The starting design was an 83-residue helical minibinder, modelled with its first two helices lying against a metalloregulator ArsR/SmtB family transcription factor from unclassified Opitutaceae.

Target: MTEDSETSLRDAAQLMNVLADPARLRILNLLRAKSELCSCEIGPITGYIPSKISRHLSVLKQAGLLHERRDGTFIHYRLVQSSDPVIERLLGIVDILARTEPCLQQDRALPHSEAIPNILPLSIL

Starting design: YNESEEKEKKRENKQMILMFAKIILIYEKRGQSFEDALEYIKQMAKEEDFSPYAKKVIKVLETLSAKDALKYLIEVYNELEKQ

Modelled complex:
Amino acid sequence: MTEDSETSLRDAAQLMNVLADPARLRILNLLRAKSELCSCEIGPITGYIPSKISRHLSVLKQAGLLHERRDGTFIHYRLVQSSDPVIERLLGIVDILARTEPCLQQDRALPHSEAIPNILPLSIL
Amino acid sequence: YNESEEKEKKRENKQMILMFAKIILIYEKRGQSFEDALEYIKQMAKEEDFSPYAKKVIKVLETLSAKDALKYLIEVYNELEKQ
């Protein structure tokens, strides 16, 4: 009931500040809908340039919200599995927004990252 | 260099070719131009350390139409498979 209590509240406030950005909300929306995404896909889906995506992913990672997995040149991101009820409820707000915000709905309608072809149906494409 | 390093370079090159094709198709499905997709690929190449092979493919894409670009990427992927 001292500095530890205030530290936890500061962490929660900082987490809310991290969510207070439309680009980061769009990235979180994609990661809520899809289990894993490469930064190279997030740009084309959202229309942001690579440097903007890289900056926002860094902010989300520093906030402890993302795991990254390097696969050669590409870095893949997924949301941290957390039992922290604050994190779960904040991410739930993104799901609520996705029900009404057209740009979030449009982003979710694009291809799933788990289905990123490591193989050819280029002939199907 | 040993076989496992050559195999990993081949895998990375194939992965890159598929990603270029995926980016072009995402832009097409959003109603965006091939030129916009190519600009994204080129900016990605500035931010990342792409292999000389991938940079060579990007230069070829700069000379092609959207239709020919996807056809070219399919051909390149198939050639990598034969190696």
């Amino acid at each position: 009931m001292t500095e530890d209590s205030e530290t936890s509240l500061r962490d929660a406030a900082q987490l809310m500040n991290v969510l207070a950005d439309p680009a980061r909300l769009r990235i979180l929306n994609l990661l809520r809908a899809k289990s894993e995404l490469c930064s190279c896909e997030i740009g084309p889906i959202t229309g942001y340039i690579p440097s903007k995506i890289s900056r926002h992913l860094s902010v989300l990672k520093q906030a402890g919200l993302l795991h990254e997995r390097r696969d050669g040149t590409f870095i893949h991101y997924r949301l941290v599995q957390s039992s922290d009820p604050v994190i779960e409820r904040l991410l739930g707000i993104v799901d609520i927004l996705a029900r009404t915000e057209p740009c979030l709905q449009q982003d979710r309608a694009l291809p799933h990252s788990e289905a990123i072809p490591n193989i050819l149906p280029l002939s199907i494409l | 260099y040993n076989e496992s390093e050559e195999k990993e370079k081949k895998r990375e090159n194939k992965q890159m070719i598929l990603m270029f094709a995926k980016i072009i198709l995402i832009y097409e499905k959003r109603g965006q131009s091939f030129e916009d997709a190519l600009e994204y690929i080129k900016q990605m190449a500035k931010e990342e350390d792409f292999s000389p092979y991938a940079k060579k493919v990007i230069k070829v894409l700069e000379t092609l139409s959207a239709k020919d670009a996807l056809k070219y990427l399919i051909e390149v992927y198939n050639e990598l498979e034969k190696q």

Binder helix 1 ran from target D71, which paired with R11, across target F74 and C40 to target P44 and I45. Helix 2 covered the stretch around target P50. Residues below are the binder's unless marked as the target's. All structures and outcomes were computed, and none was confirmed by experiment.

As long as E47F and E48Y were included, the binder was predicted to outbind the starting design. At the end of helix 2, E47 had touched only target S51, whereas F47 spread over target P50, S51 and S54. In the following loop, Y48 hydrogen-bonded to target S39, where the glutamate had merely grazed target T73. Either ring may have helped, and this variant became the template, the design on which further swaps were made.

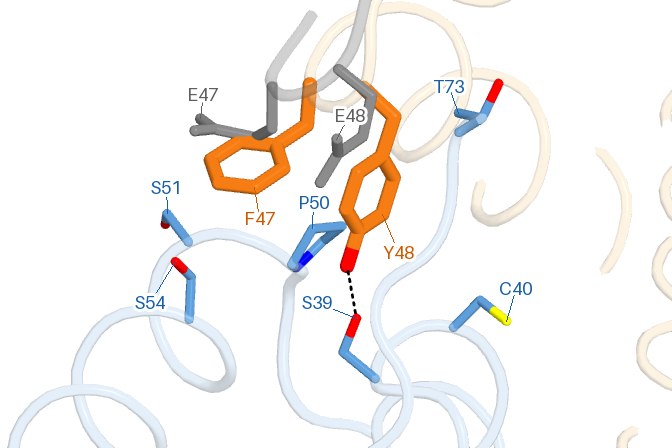
E47F and E48Y near target S39, P50, S51 and S54, with old side chains gray, new ones orange and target residues blue. Each close-up shows one of several predicted models, with close polar atoms joined by dashes; the text goes by what most predictions agree on, which may be fewer bonds.

If F47D and Y48F were made, predicted binding was far poorer. The short, charged aspartate hardly reached target P50, and F48, lacking a hydroxyl, lost the bond to target S39 and leaned on target T73. Both recently acquired contacts went at once, so their costs could not be separated.

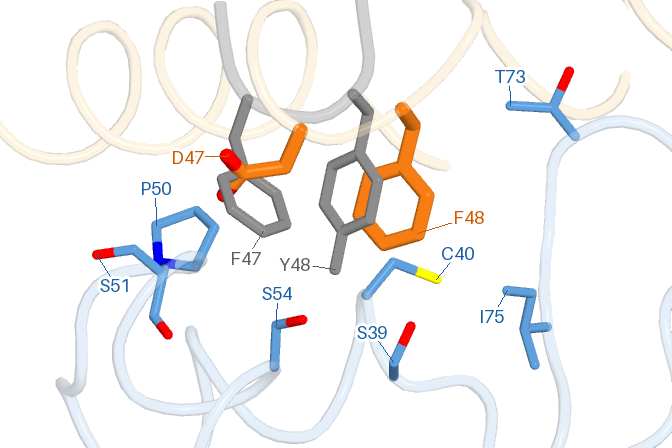
Y48F and F47D beside target S39, P50, S51 and T73.

With the binder carrying M44Q, affinity was expected to hold steady. This helix 2 position still lay against target C40, and glutamine added a hydrogen bond to that residue's backbone. Perhaps the bond only repaid the cost of taking an amide out of water. The template kept its methionine.

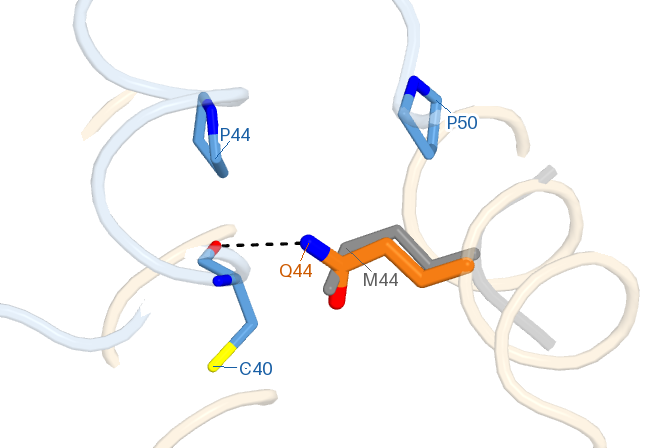
M44Q with target C40, P44 and P50.

For the L25R and K29A variant, modelled binding improved. Late in helix 1, L25 had rested on target I119, while arginine only brushed it and target P111 and N118. Alanine gave up the lysine's contact with target L110 and its bond to the target A109 backbone, settling against target P111. These contacts did not readily explain the gain. Both swaps were carried forward.

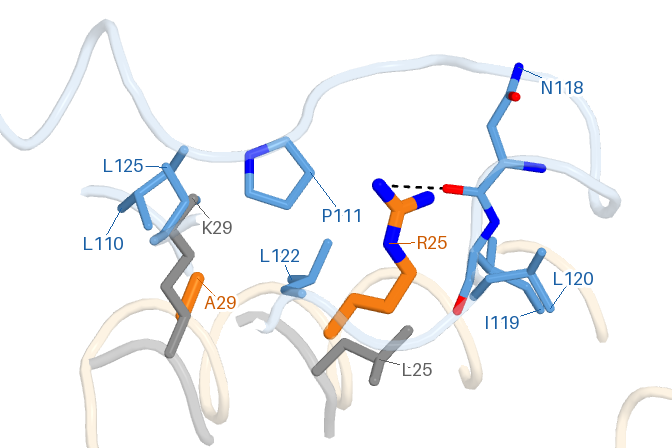
L25R and K29A near target L110, P111, N118 and I119.

Versus the template, the R30K variant was predicted to be the stronger binder. Arginine at this helix 1 position had by now only its contact with target L110. Lysine kept that and added a hydrogen bond to the target P44 backbone, suggesting that its compact amino group suited this carbonyl better. K30 joined the template.

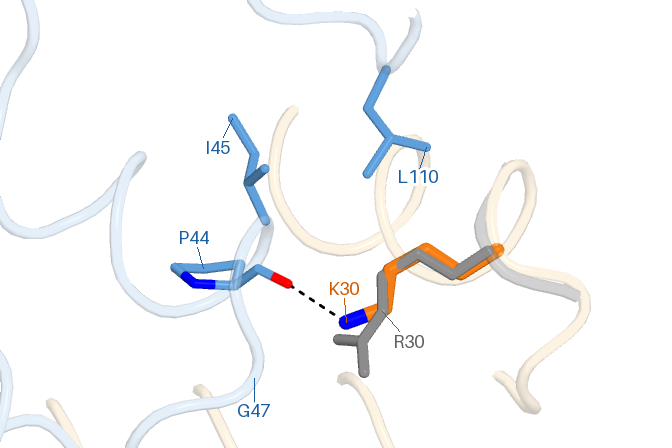
R30K with target P44, I45 and L110.

With M19A and N78K included, the binder was expected to track the template closely. In the middle of helix 1, alanine still touched target C40 and F74, losing only target E41, so the long methionine seemed dispensable. Position 78, on helix 4, had no lasting contact either way. Neither swap was kept.

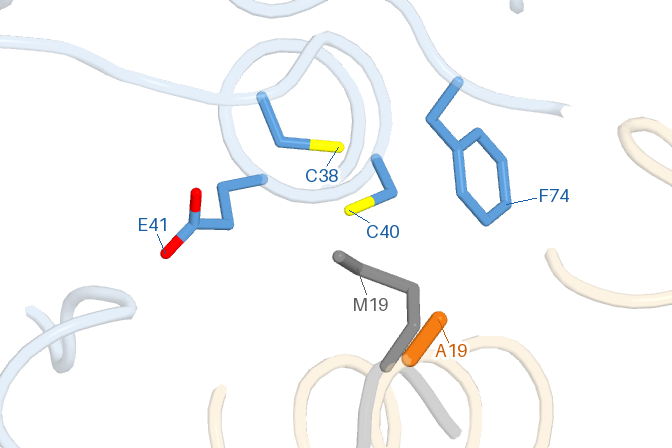
M19A beside target C40, E41 and F74.

When Q15I and Y40W were made, computed binding was far poorer. Isoleucine on helix 1 exchanged a hydrogen bond to target D71 for contact with target F74. On helix 2, tryptophan covered much the same patch as tyrosine, target G43, P44, Y48 and P50, but lost the bond to the target Y48 backbone. Either missing hydrogen bond could have mattered.

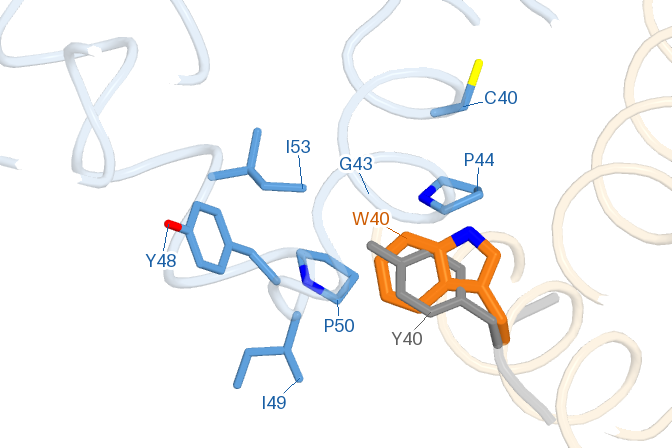
Y40W among target G43, P44, Y48, I49 and P50.

With R11Y alone, predicted affinity held steady. The helix 1 salt bridge to target D71 gave way to a hydrogen bond and packing against the same aspartate, while Q15 lost its own bond there. A charge pair was apparently not required, though the template retained arginine.

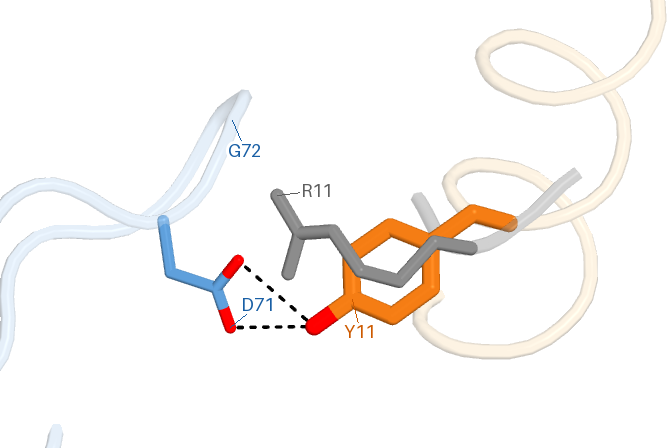
R11Y next to target D71 and G72.

For the I23W variant, modelled binding deteriorated sharply. Isoleucine on helix 1 had rested on target P44. Tryptophan kept that contact and also reached target C40, even bonding to its backbone, but Y40 lost its hold on target Y48 and P50. The bulky indole probably displaced a neighbour whose contacts were worth more than its own.

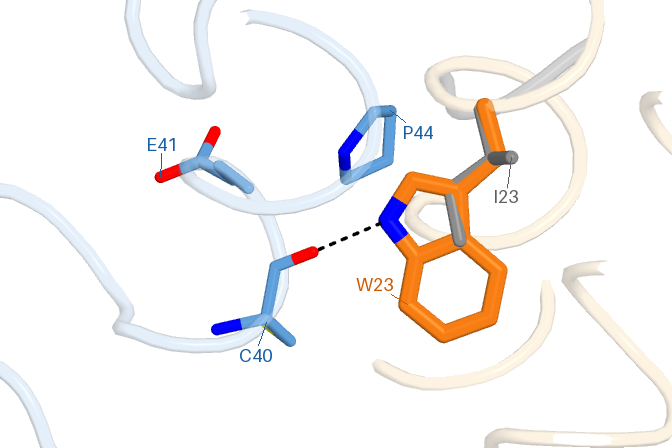
I23W with target C40, E41 and P44.

Versus the template, the I26K and Y27L variant was predicted to be much the weaker binder. I26 had spanned target P44, I45 and P111, whereas lysine met only target P44, and leucine scarcely reached the proline on which Y27 had lain. This part of helix 1 faced a nonpolar patch, which a charge and a shorter side chain presumably covered poorly.

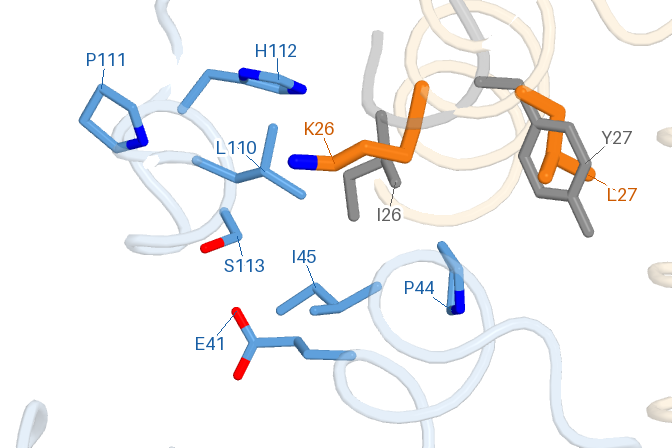
I26K and Y27L near target P44, I45 and P111.

As long as E12K, I23T, I74A and N78K were included, the binder was expected to outbind the template. On helix 1, K12 and T23 kept the existing contacts with target G72 and P44. The larger change was on helix 4, where I74 had touched only target L120. Alanine met target L120, P121 and L125, K78 lay along target L122 and L125, and E75 also reached target L125. Nearby, R25 bonded to the target N118 backbone. A smaller residue at 74 may have let the target's hydrophobic tail come closer, though no swap was isolated. All four entered the template.

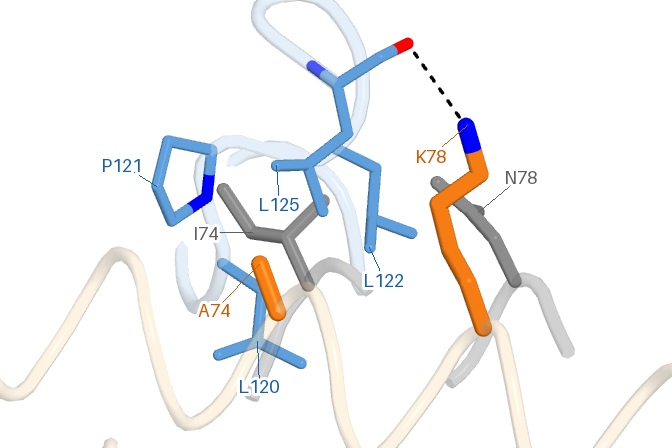
I74A and N78K with target L120, P121, L122 and L125.

If Y40W and E75M were made, predicted binding was poorer. Methionine touched target L125 just as glutamate had. Tryptophan added target I49 and I53 but again forfeited the bond to the target Y48 backbone, hinting that extra surface was no substitute for the tyrosine hydroxyl.

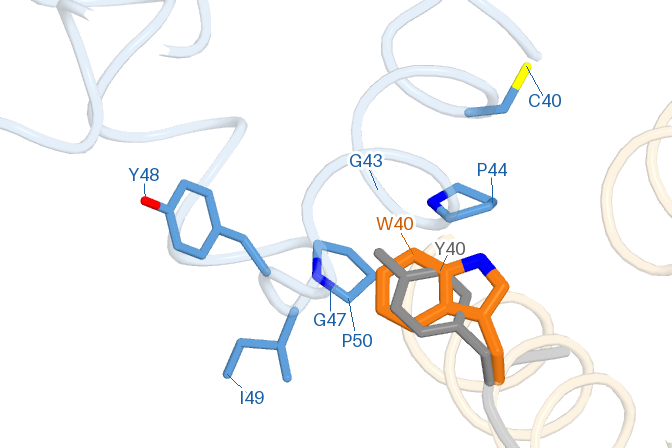
Y40W beside target G43, P44, Y48 and P50.

With the binder carrying N2S and S65N, computed affinity stayed about level. Both were loop positions without a lasting target contact before or after, so little was at stake, and the template stood.

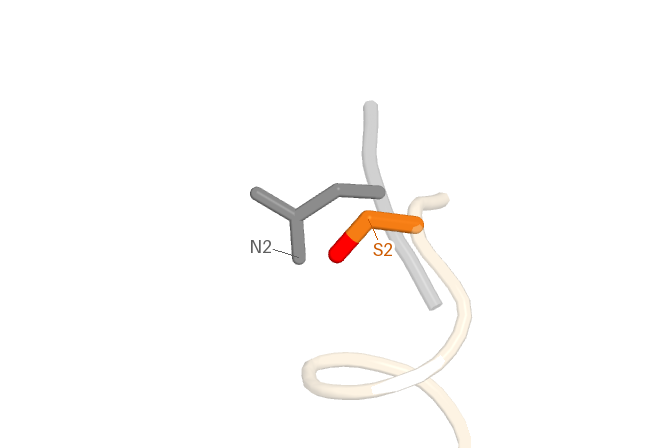
N2S, with no target residue close enough to be drawn.

For the R11Y and Q43A variant, modelled binding persisted essentially unchanged. Tyrosine again replaced the salt bridge to target D71 with a hydrogen bond and packing. On helix 2, alanine sat against target P50, which glutamine had only skimmed, while a few contacts slipped elsewhere. Neither swap was adopted.

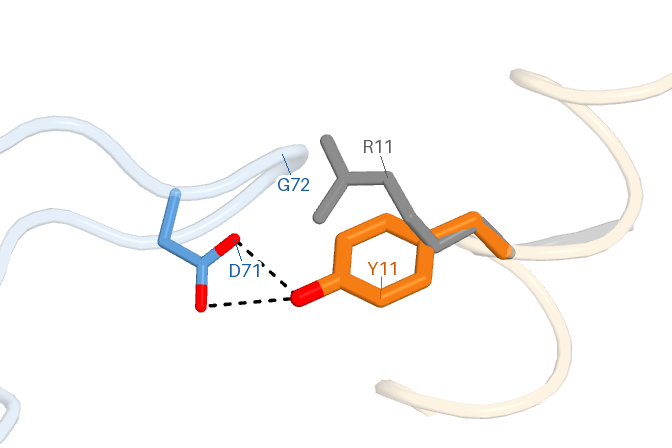
R11Y with target D71 and G72.

Versus the template, the R11N and Y48L variant was predicted to be the weaker binder. Asparagine, unlike arginine or tyrosine, seemed too short to reach target D71. Leucine kept target F74 but lost target T73 and the hydrogen bond to target S39, the same bond that phenylalanine had lacked. Either position could have accounted for the drop.

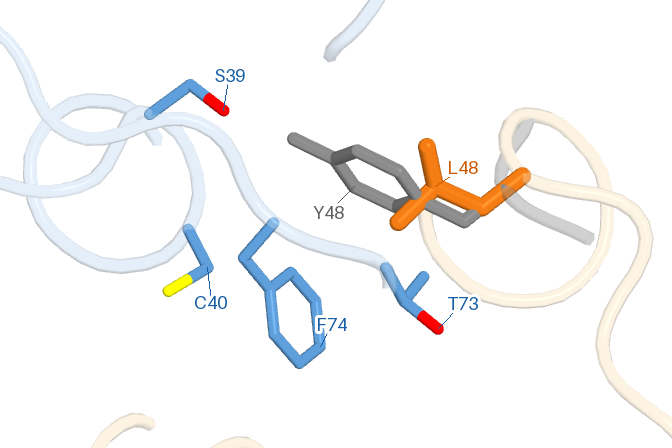
Y48L near target S39, T73 and F74.

With E8Q and Y40K included, the binder was expected to underperform the template. E8, early in helix 1, had only a glancing contact with target G72 to lose. Lysine at 40 bonded to the backbone of target G47 and Y48 but gave up the ring's packing against target Y48 and P50, so hydrogen bonding alone appeared insufficient there.

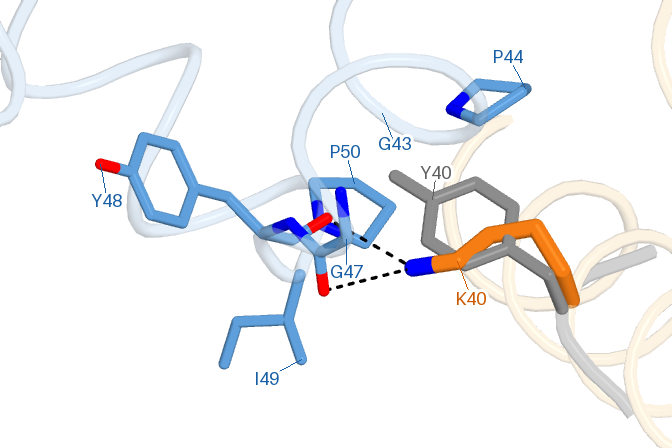
Y40K among target G43, P44, G47, Y48 and P50.

When R11W, F47L, L73I and K78R were made, computed binding was poorer. Tryptophan touched target D71 without a polar bond, and leucine held target P50 but lost target S51 and S54. On helix 4, I73 moved onto target L120, while R78 traded target L122 for a bond to the target I124 backbone. Q15 and R25 each lost a hydrogen bond too, leaving no single swap to blame.

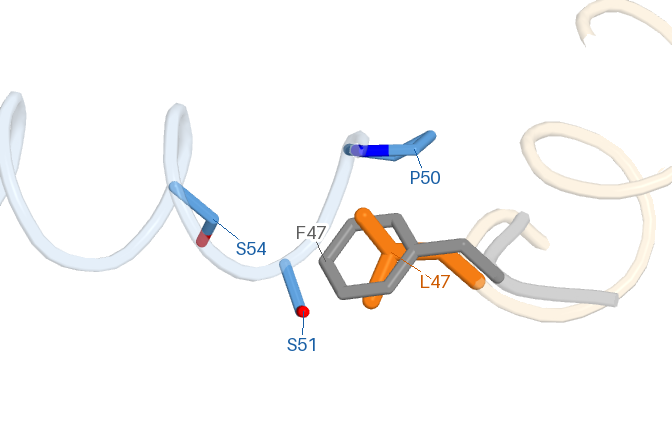
F47L with target P50, S51 and S54.

The best design overall therefore carried E12K, I23T, L25R, K29A, R30K, E47F, E48Y, I74A and N78K. It was predicted to bind far better than the starting design, and its interface was modelled with confidence.

Final design: YNESEEKEKKRKNKQMILMFAKTIRIYEAKGQSFEDALEYIKQMAKFYDFSPYAKKVIKVLETLSAKDALKYLAEVYKELEKQ

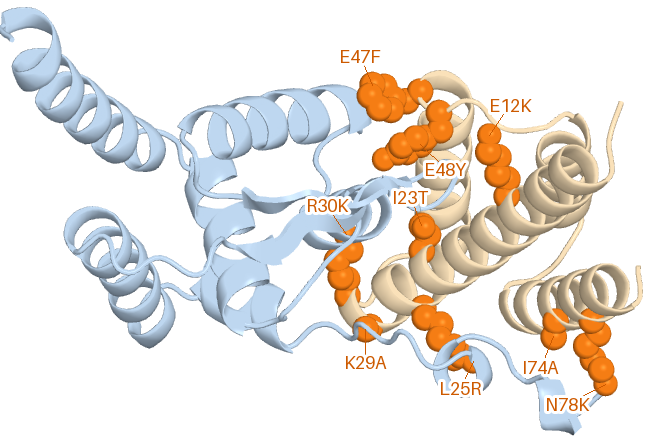
The whole final complex, with the target pale blue, the binder pale orange and side chains that differ from the start as orange spheres.

Taken together, the predictions favored nonpolar cover over target P44, I45 and P50, edged with hydrogen bonds. That meant I26 and Y27 on target P44, phenylalanine at 47 over target P50, and lysine at 30 reaching the target P44 backbone. Tyrosine was favored at both 40 and 48, plausibly because it could pack and hydrogen-bond at once, to the target Y48 backbone and target S39 respectively. Q15 and a long, polar side chain at 11 suited target D71, and K22 paired with target E41 in the final design. The target's tail, from I116 to L125, offered a further surface, met by R25, a small residue at 74 and K78.

The predictions disfavored great bulk at 23, along with variants that put charge at 26 or 47, shortened 27 or 47, or replaced the tyrosine at 40 or 48. Most of those lessons came from combined swaps and remained inferences. Positions 19, 43 and 44 and the loop positions 2 and 65 appeared tolerant of the swaps tried.